The target, a MaoC-like domain-containing protein: MTAVGDILPEFVVDPVDAEAMKEWAVFLHDPNPIHLDATVVQAKGLGDRVINQGPANVAYVMNMLAAAFPGATLTAIESRFVDNVYAGERVVASGAITAIADGAVTCTIALVAGDGRPVITGTASMRLP

The starting design, a 90-residue minibinder: MKRVRVRLENPSGEIIIDVDPEEEKKEAIEQYEELLDEFDELKERFKEQFPYEGVPYLYLVRLMQKLMQLMDEEYSPDGGTLISFEFIDD

Folding the sequences together gives this model.
């Protein structure tokens, strides 16, 4: 990882598991039933399957950053949420270096579900070791 | 002084808070302490779906959840929600 335009190693979850969402609910203290009960998702008009927690989606991006820049310190991250992740979907975190200067790296970040549906767009900055 | 600035913004409004990262890490560890033994088993069952083992990222995920609950108890990811973390050292 040495140049502007370099692609970060992807972080893949395949599939996003409804049982893991129950554990996320415990870790996050998140009682929202859209993560646990597909009939609630249907009743709200949001689809037919349980929906992954937004903080879990950001954690996948953070896992990509940690793998891409071992020993680096996160200094900023900005994430815009544009869609949901449903149980059973494959998700891919990706990014590209946009700037390198003075021991710091800035990159794009994205999380994409299914066959290309965007979920997160944003940027991140790291201080290299 | 080291701080983490957390911002959540959606069409309804904006929350910005500054926190001491060491206090938040301590609180996150305390909340998950009773699950530590089970956490290794959970990671083995659901590899790649839980945060890297480093505690630093768990507190950010927890802070995000807190803001989401304060702003809108039902998170709505329709392109209108922005969350950011900025690490400040002054």
């Amino acid at each position: 990882m040495t140049a502007v335009g370099d692609i970060l190693p992807e972080f893949v979850v395949d599939p996003v598991d409804a049982e893991a969402m129950k554990e996320w609910a415990v870790f996050l203290h998140d009682p929202n039933p859209i993560h646990l009960d597909a009939t609630v998702v249907q009743a709200k008009g949001l689809g037919d399957r349980v929906i992954n927690q937004g903080p879990a989606n950001v954690a996948y991006v953070m896992n990509m950053l940690a793998a891409a820049f071992p020993g680096a310190t996160l200094t900023a991250i900005e994430s815009r949420f544009v869609d949901n992740v449903y149980a059973g979907e494959r998700v891919v975190a990706s990014g590209a270096i946009t700037a390198i200067a003075d021991g710091a790296v800035t990159c794009t970040i994205a999380l994409v579900a299914g066959d290309g549906r965007p979920v997160i767009t944003g940027t991140a900055s790291m201080r290299l070791p | 002084m080291k701080r983490v600035r957390v911002r959540l913004e959606n069409p309804s409004g904006e929350i910005i808070i500054d926190v001491d990262p060491e206090e938040e890490k301590k609180e996150a560890i305390e909340q998950y302490e009773e699950l530590l033994d089970e956490f290794d088993e959970l990671k083995e069952r659901f590899k790649e779906q839980f945060p890297y083992e480093g505690v630093p990222y768990l507190y950010l995920v927890r802070l995000m959840q807190k803001l989401m609950q304060l702003m809108d108890e039902e998170y709505s990811p329709d392109g209108g929600t922005l969350i950011s973390f900025e690490f400040i050292d002054d």

The site combined a helical face with an exposed strand edge. The binder's first two helices and a following loop met target Glu23, Trp24 and Phe27, while its third helix covered a largely nonpolar patch around target Pro55 and Met62. Its third strand paired, backbone to backbone, with the target strand from Thr75 to Phe81. All structures and outcomes here were computed, and none was measured. Each round was compared with the reference, the best design up to that point.

Round 1, P51A+Q65G+F87I, was predicted to be harmful. Glycine gave up the packing of binder Gln65 against target Leu28 and Asp30, and may also have loosened the helix. Binder Ile87 stayed paired with target Thr75 but no longer reached Leu74, while position 51 was peripheral in both forms.

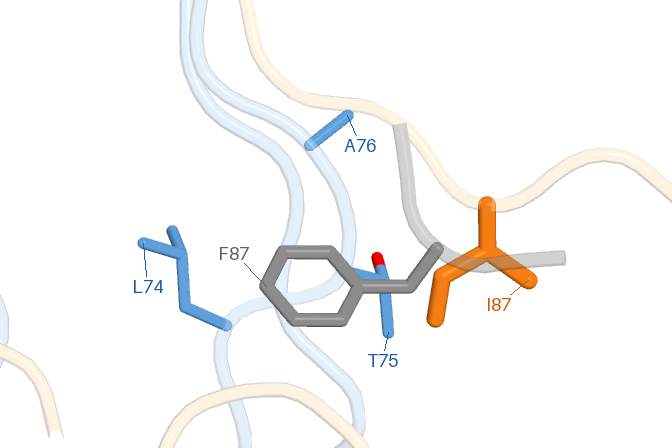
F87I beside target Leu74, Thr75 and Ala76, with the old side chain gray, the new one orange and target residues blue. The close-ups each come from a single predicted structure, whose polar contacts are dashed; the text counts only contacts that most of the models share.

In round 2, Q31E+Y75H was predicted to be harmless but no improvement. Binder Glu31 gained a hydrogen bond to target His29, whereas His75 lost the tyrosine's contact with target Phe81. The two effects may have cancelled.

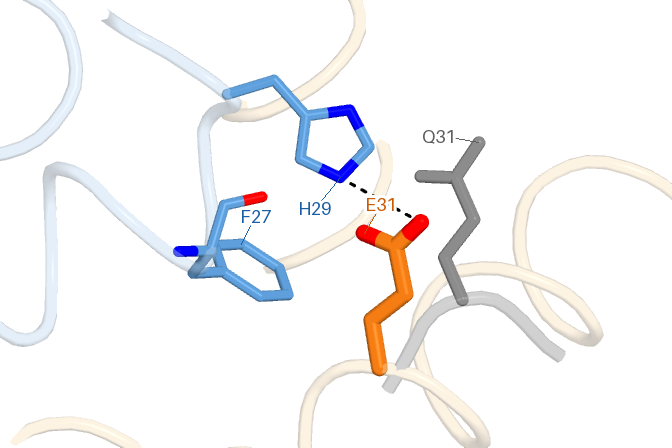
Q31E near target Phe27 and His29.

R45K+P77I+L82V, in round 3, also came out neutral. The salt bridge from binder position 45 moved from target Glu23 to Asp17, and Ile77 settled against target Asp83 and Asn84. Binder Val82, though shorter than leucine, still lay across target Glu78 and Arg80.

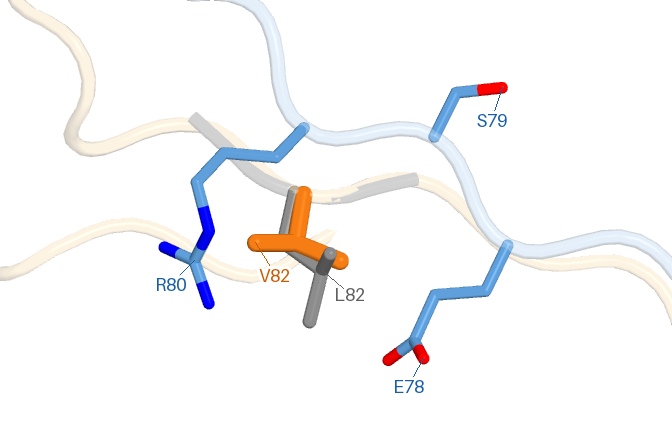
L82V with target Glu78, Ser79 and Arg80.

Round 4 tried Y75L+I83G+F85Y, which was predicted to be very harmful. The binder could not be placed reliably, so there were no new contacts to interpret. In the reference, binder Tyr75 and Ile83 had rested on target Phe81, and Phe85 on target Ile77. A flexible glycine in mid-strand or a hydroxyl in a nonpolar spot could each have been costly.

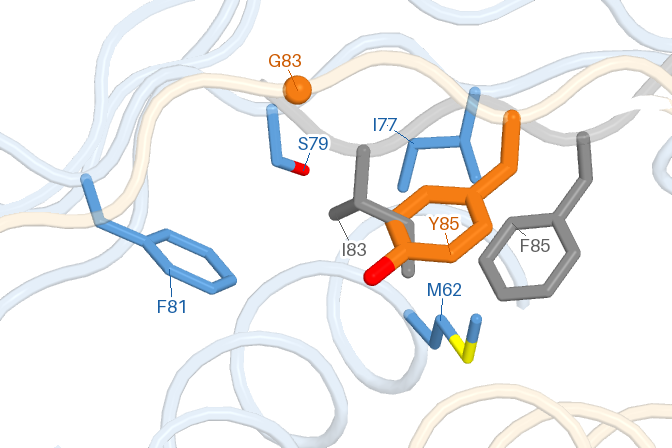
F85Y and I83G with target Met62, Ile77, Ser79 and Phe81.

The prediction for round 5, L60M+Q69Y, was essentially unchanged. Binder Met60 kept its contact with target Met62 and extended to Leu74, while Tyr69 lost the glutamine's hydrogen bond to the backbone of target His29.

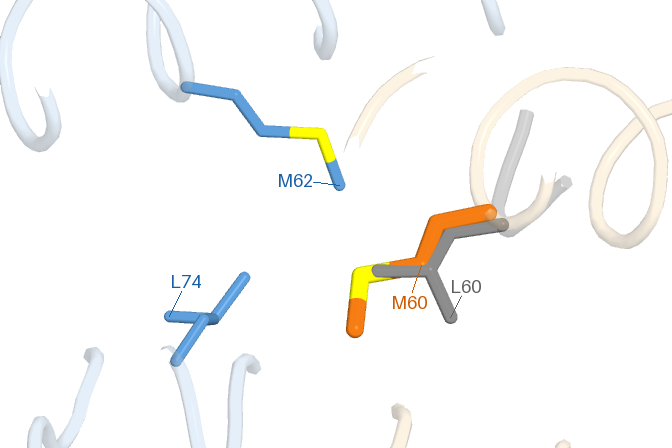
L60M beside target Met62 and Leu74.

Round 6 brought I83V+F87I, predicted to be harmless. Both new residues were β-branched, a shape that suits strands, and they retained the backbone bonds to target Ser79 and Thr75. Binder Val83 still touched target Phe81. Ile87 again let go of target Leu74, suggesting that this loss alone had not caused the setback in round 1.

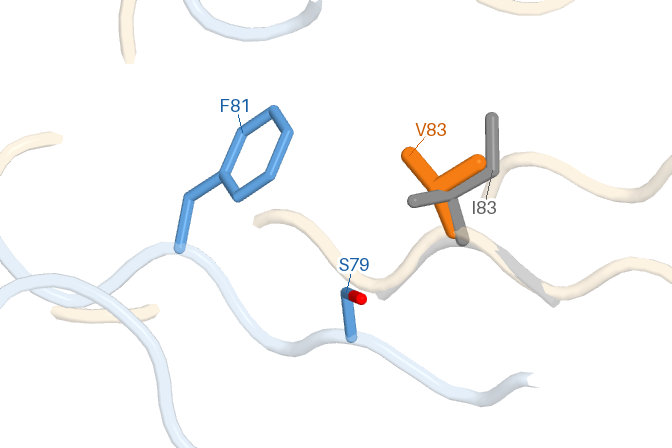
I83V with target Ser79 and Phe81.

With D78Q+I83S, round 7 was predicted to be harmful. Binder Ser83 lost both the pairing with target Ser79 and the packing against Phe81, and the backbone bond from binder Thr81 to target Phe81 went too. Binder Gln78 found no lasting partner. A small polar side chain probably anchored the strand less well than isoleucine or valine.

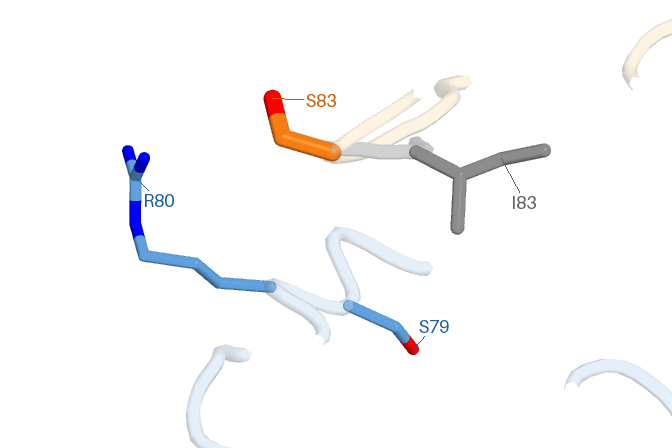
I83S near target Ser79 and Arg80, with the old binder superimposed on the new pose.

Round 8, D78L+I83V, was predicted to be helpful and replaced the starting design as the reference. Where binder Asp78 had only grazed target Val82, leucine packed against target Asp83 and Asn84, and Val83 preserved the strand contacts. Exchanging a negative charge for nonpolar surface near a target aspartate was a plausible reason, although D78L was never tested alone.

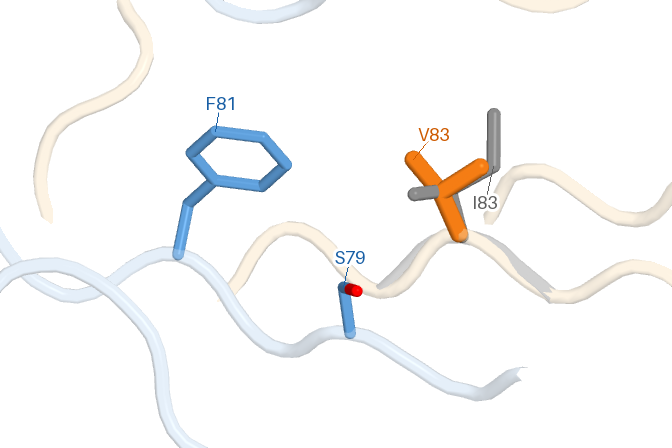
I83V alongside target Ser79 and Phe81.

Q69N+G79I followed in round 9, was likewise predicted to be helpful, and was carried forward. The shorter amide of binder Asn69 still bonded to the backbone of target His29. Binder Gly79 had made only glancing contact in the reference, but isoleucine covered target Val82 and Asp83. That added packing may explain the pair's gain.

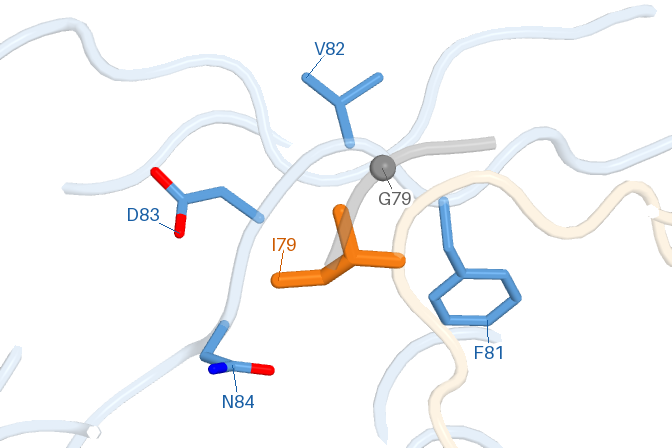
G79I with target Phe81, Val82, Asp83 and Asn84.

In round 10 the prediction for L78I+T81N+L82I was harmful. Binder Leu78 had by now shifted onto target Gly54 and Phe81, and isoleucine scarcely reached the latter. Since binder positions 81 and 82 kept their contacts, the loss of leucine's shape was the most visible candidate.

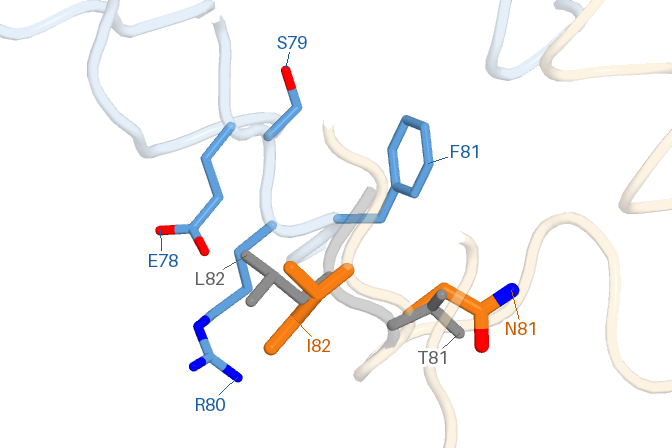
L82I and T81N opposite target Glu78 through Phe81.

Round 11 introduced E53I+S76E+S84T, which was predicted to be helpful and became the reference. Binder Glu53 had had no stable partner, whereas isoleucine lay against target Met62 and Asn63 and hydrogen-bonded to Asn63 through its backbone. A nonpolar residue probably suited the methionine's surroundings better than a carboxylate. Binder Glu76 and Thr84 only brushed the target, while binder Leu35, Phe39 and Arg45 gained packing on target Phe27, Glu23 and Ala20, respectively.

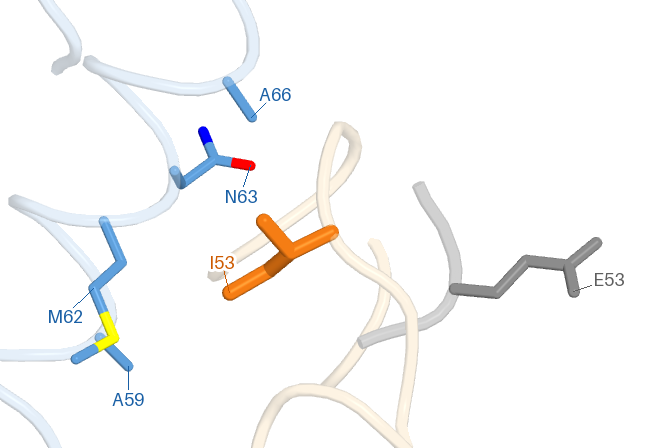
E53I among target Ala59, Met62, Asn63 and Ala66, with the old binder superimposed on the new pose.

Q49E+Y75Q, in round 12, was predicted to be harmful. Binder Gln49 had hydrogen-bonded to target Trp24 and leaned on Tyr60, and glutamate kept neither interaction, perhaps because a charge was unwelcome among these aromatic rings. Binder position 75 stayed clear of the target before and after.

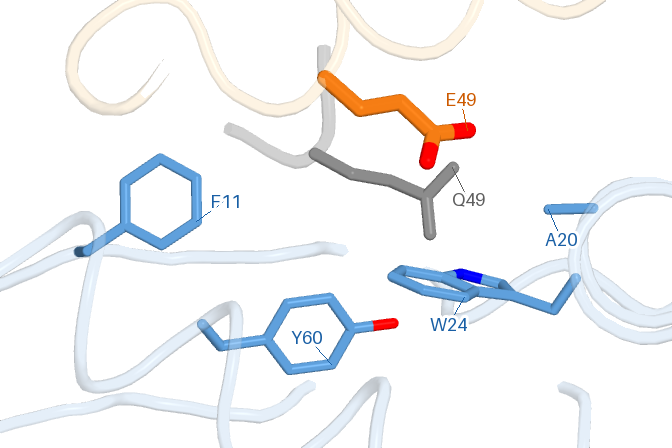
Q49E with target Phe11, Ala20, Trp24 and Tyr60.

Round 13 combined Y52N+Y75Q, and the predicted harm was large. The local contacts did not explain it: binder Asn52 kept the backbone bond to target Asn63 and the packing on Asn63, Ala66 and Ala67, and Gln75 picked up target Asn32. The losses lay farther away, including binder Phe39 against target Glu23 and the bond from binder Gln49 to target Trp24.

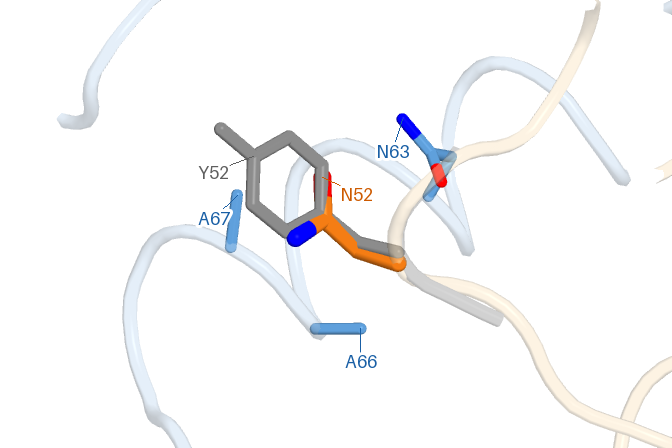
Y52N beside target Asn63, Ala66 and Ala67.

For round 14, L82T+F85L was predicted to be harmful. Binder Phe85 had spanned target Ile77 and Met62, linking strand to helix, but leucine held only Ile77. Binder Thr82 lost target Arg80, and binder Met64 came off target Gly54 and Phe81. The ring's reach may have mattered, though the replacements were not separated.

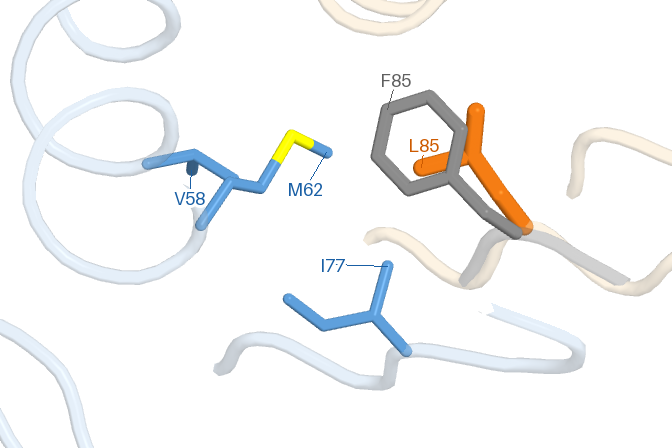
F85L with target Val58, Met62 and Ile77.

F39I+Y57F+L60F made round 15 very harmful in the prediction. Binder Phe39 had lain along target Lys22, Glu23 and Val26, and isoleucine held none of them. Binder Tyr57 and Leu60 had both pressed on target Met62, and neither phenylalanine reproduced that packing. Hydrophobicity apparently could not substitute for fit.

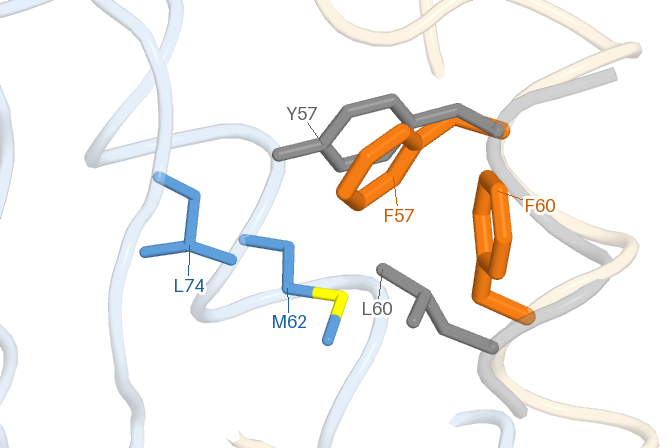
Y57F and L60F near target Met62 and Leu74.

Round 16, Y52N+L82T+F87I, was predicted to be harmless, and the reference stood. Binder Asn52 added a further hydrogen bond to target Asn63, while Thr82 and Ile87 shed target Arg80 and Leu74, respectively. Asparagine at binder position 52 was therefore tolerable in this company, so the harm in round 13 seemed to depend on context.

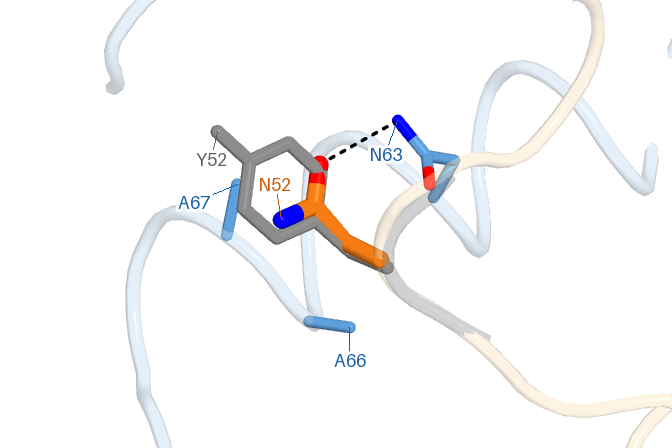
Y52N with target Asn63, Ala66 and Ala67.

Little changed in round 17, where Y75Q+T81K+L82T was predicted to be neutral. Binder Gln75 met target Pro31 and Asn32, Lys81 kept the backbone pairing with target Phe81, and Thr82 this time touched both target Glu78 and Arg80. Strand pairing runs through the main chain, which may be why such different side chains were accepted.

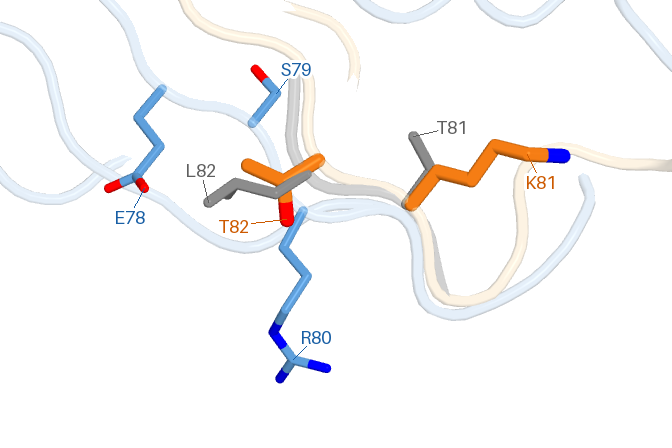
L82T and T81K opposite target Glu78, Ser79 and Arg80.

In round 18, F39A+T81R was predicted to be very harmful. Binder Arg81 stayed paired with target Phe81, but Ala39 left the surface of target Lys22, Glu23 and Val26. Binder Gln31 and Leu35 also lost contacts nearby. Together with round 15, this pointed to the binder's Phe39 ring as an anchor, without isolating it.

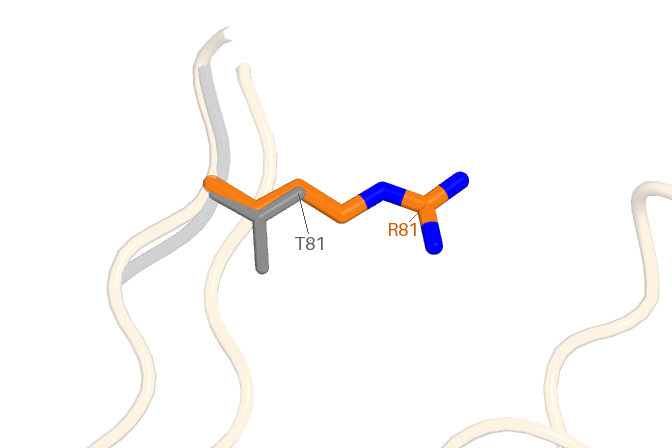
T81R, with no target residue near enough to be drawn.

Round 19, F46Q+Y52M, came out harmful in the prediction. Binder Gln46 gave up the phenylalanine's aromatic contact with target Phe27. Binder Met52 merely skimmed target Asn63, losing the backbone bond there and the packing on Ala66 and Ala67. Either loss could have been responsible.

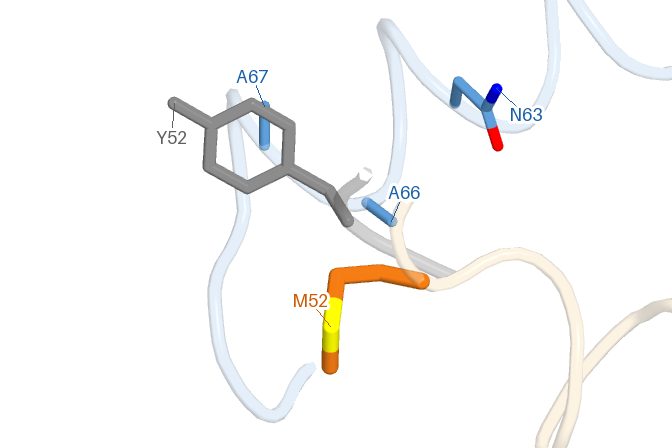
Y52M near target Asn63, Ala66 and Ala67.

The best design overall was the reference from round 11, which carried E53I+Q69N+S76E+D78L+G79I+I83V+S84T. It was predicted to be far better than the start, with a confidently modelled interface.

Its sequence: MKRVRVRLENPSGEIIIDVDPEEEKKEAIEQYEELLDEFDELKERFKEQFPYIGVPYLYLVRLMQKLMNLMDEEYEPLIGTLVTFEFIDD

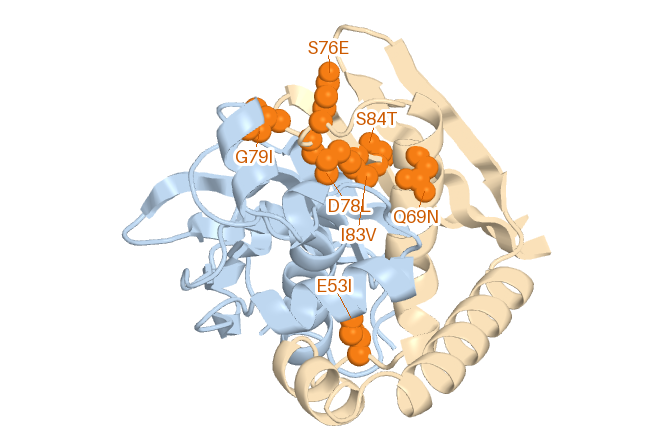
The final complex, with the target pale blue, the binder pale orange and side chains that differ from the start as orange spheres.

Against this target, the predictions favored a binder strand paired along target Thr75 to Phe81, with valine or isoleucine at binder position 83 and phenylalanine at 85. Binder positions 81, 82 and 87 were more forgiving. The best design also kept Tyr57, Leu60, Val61 and Met64 over the target's Pro55 to Met62 patch, aromatic rings at binder positions 39 and 46 against the target helix bearing Val26 and Phe27, and neutral amides at binder positions 49, 65 and 69 for hydrogen bonds to target Trp24, Asp30 and His29.

Every predicted gain included an aliphatic side chain at a loop position that had made little contact: binder Leu78 and Ile79 near target Phe81 to Asp83, and binder Ile53 at target Met62 and Asn63. The predictions disfavored designs with glycine or serine at binder position 83, glycine at 65, a negative charge at 49, methionine at 52, phenylalanines at 57 and 60, or no ring at 39, 46 or 85. Because replacements always came in groups, each of these preferences remained an inference.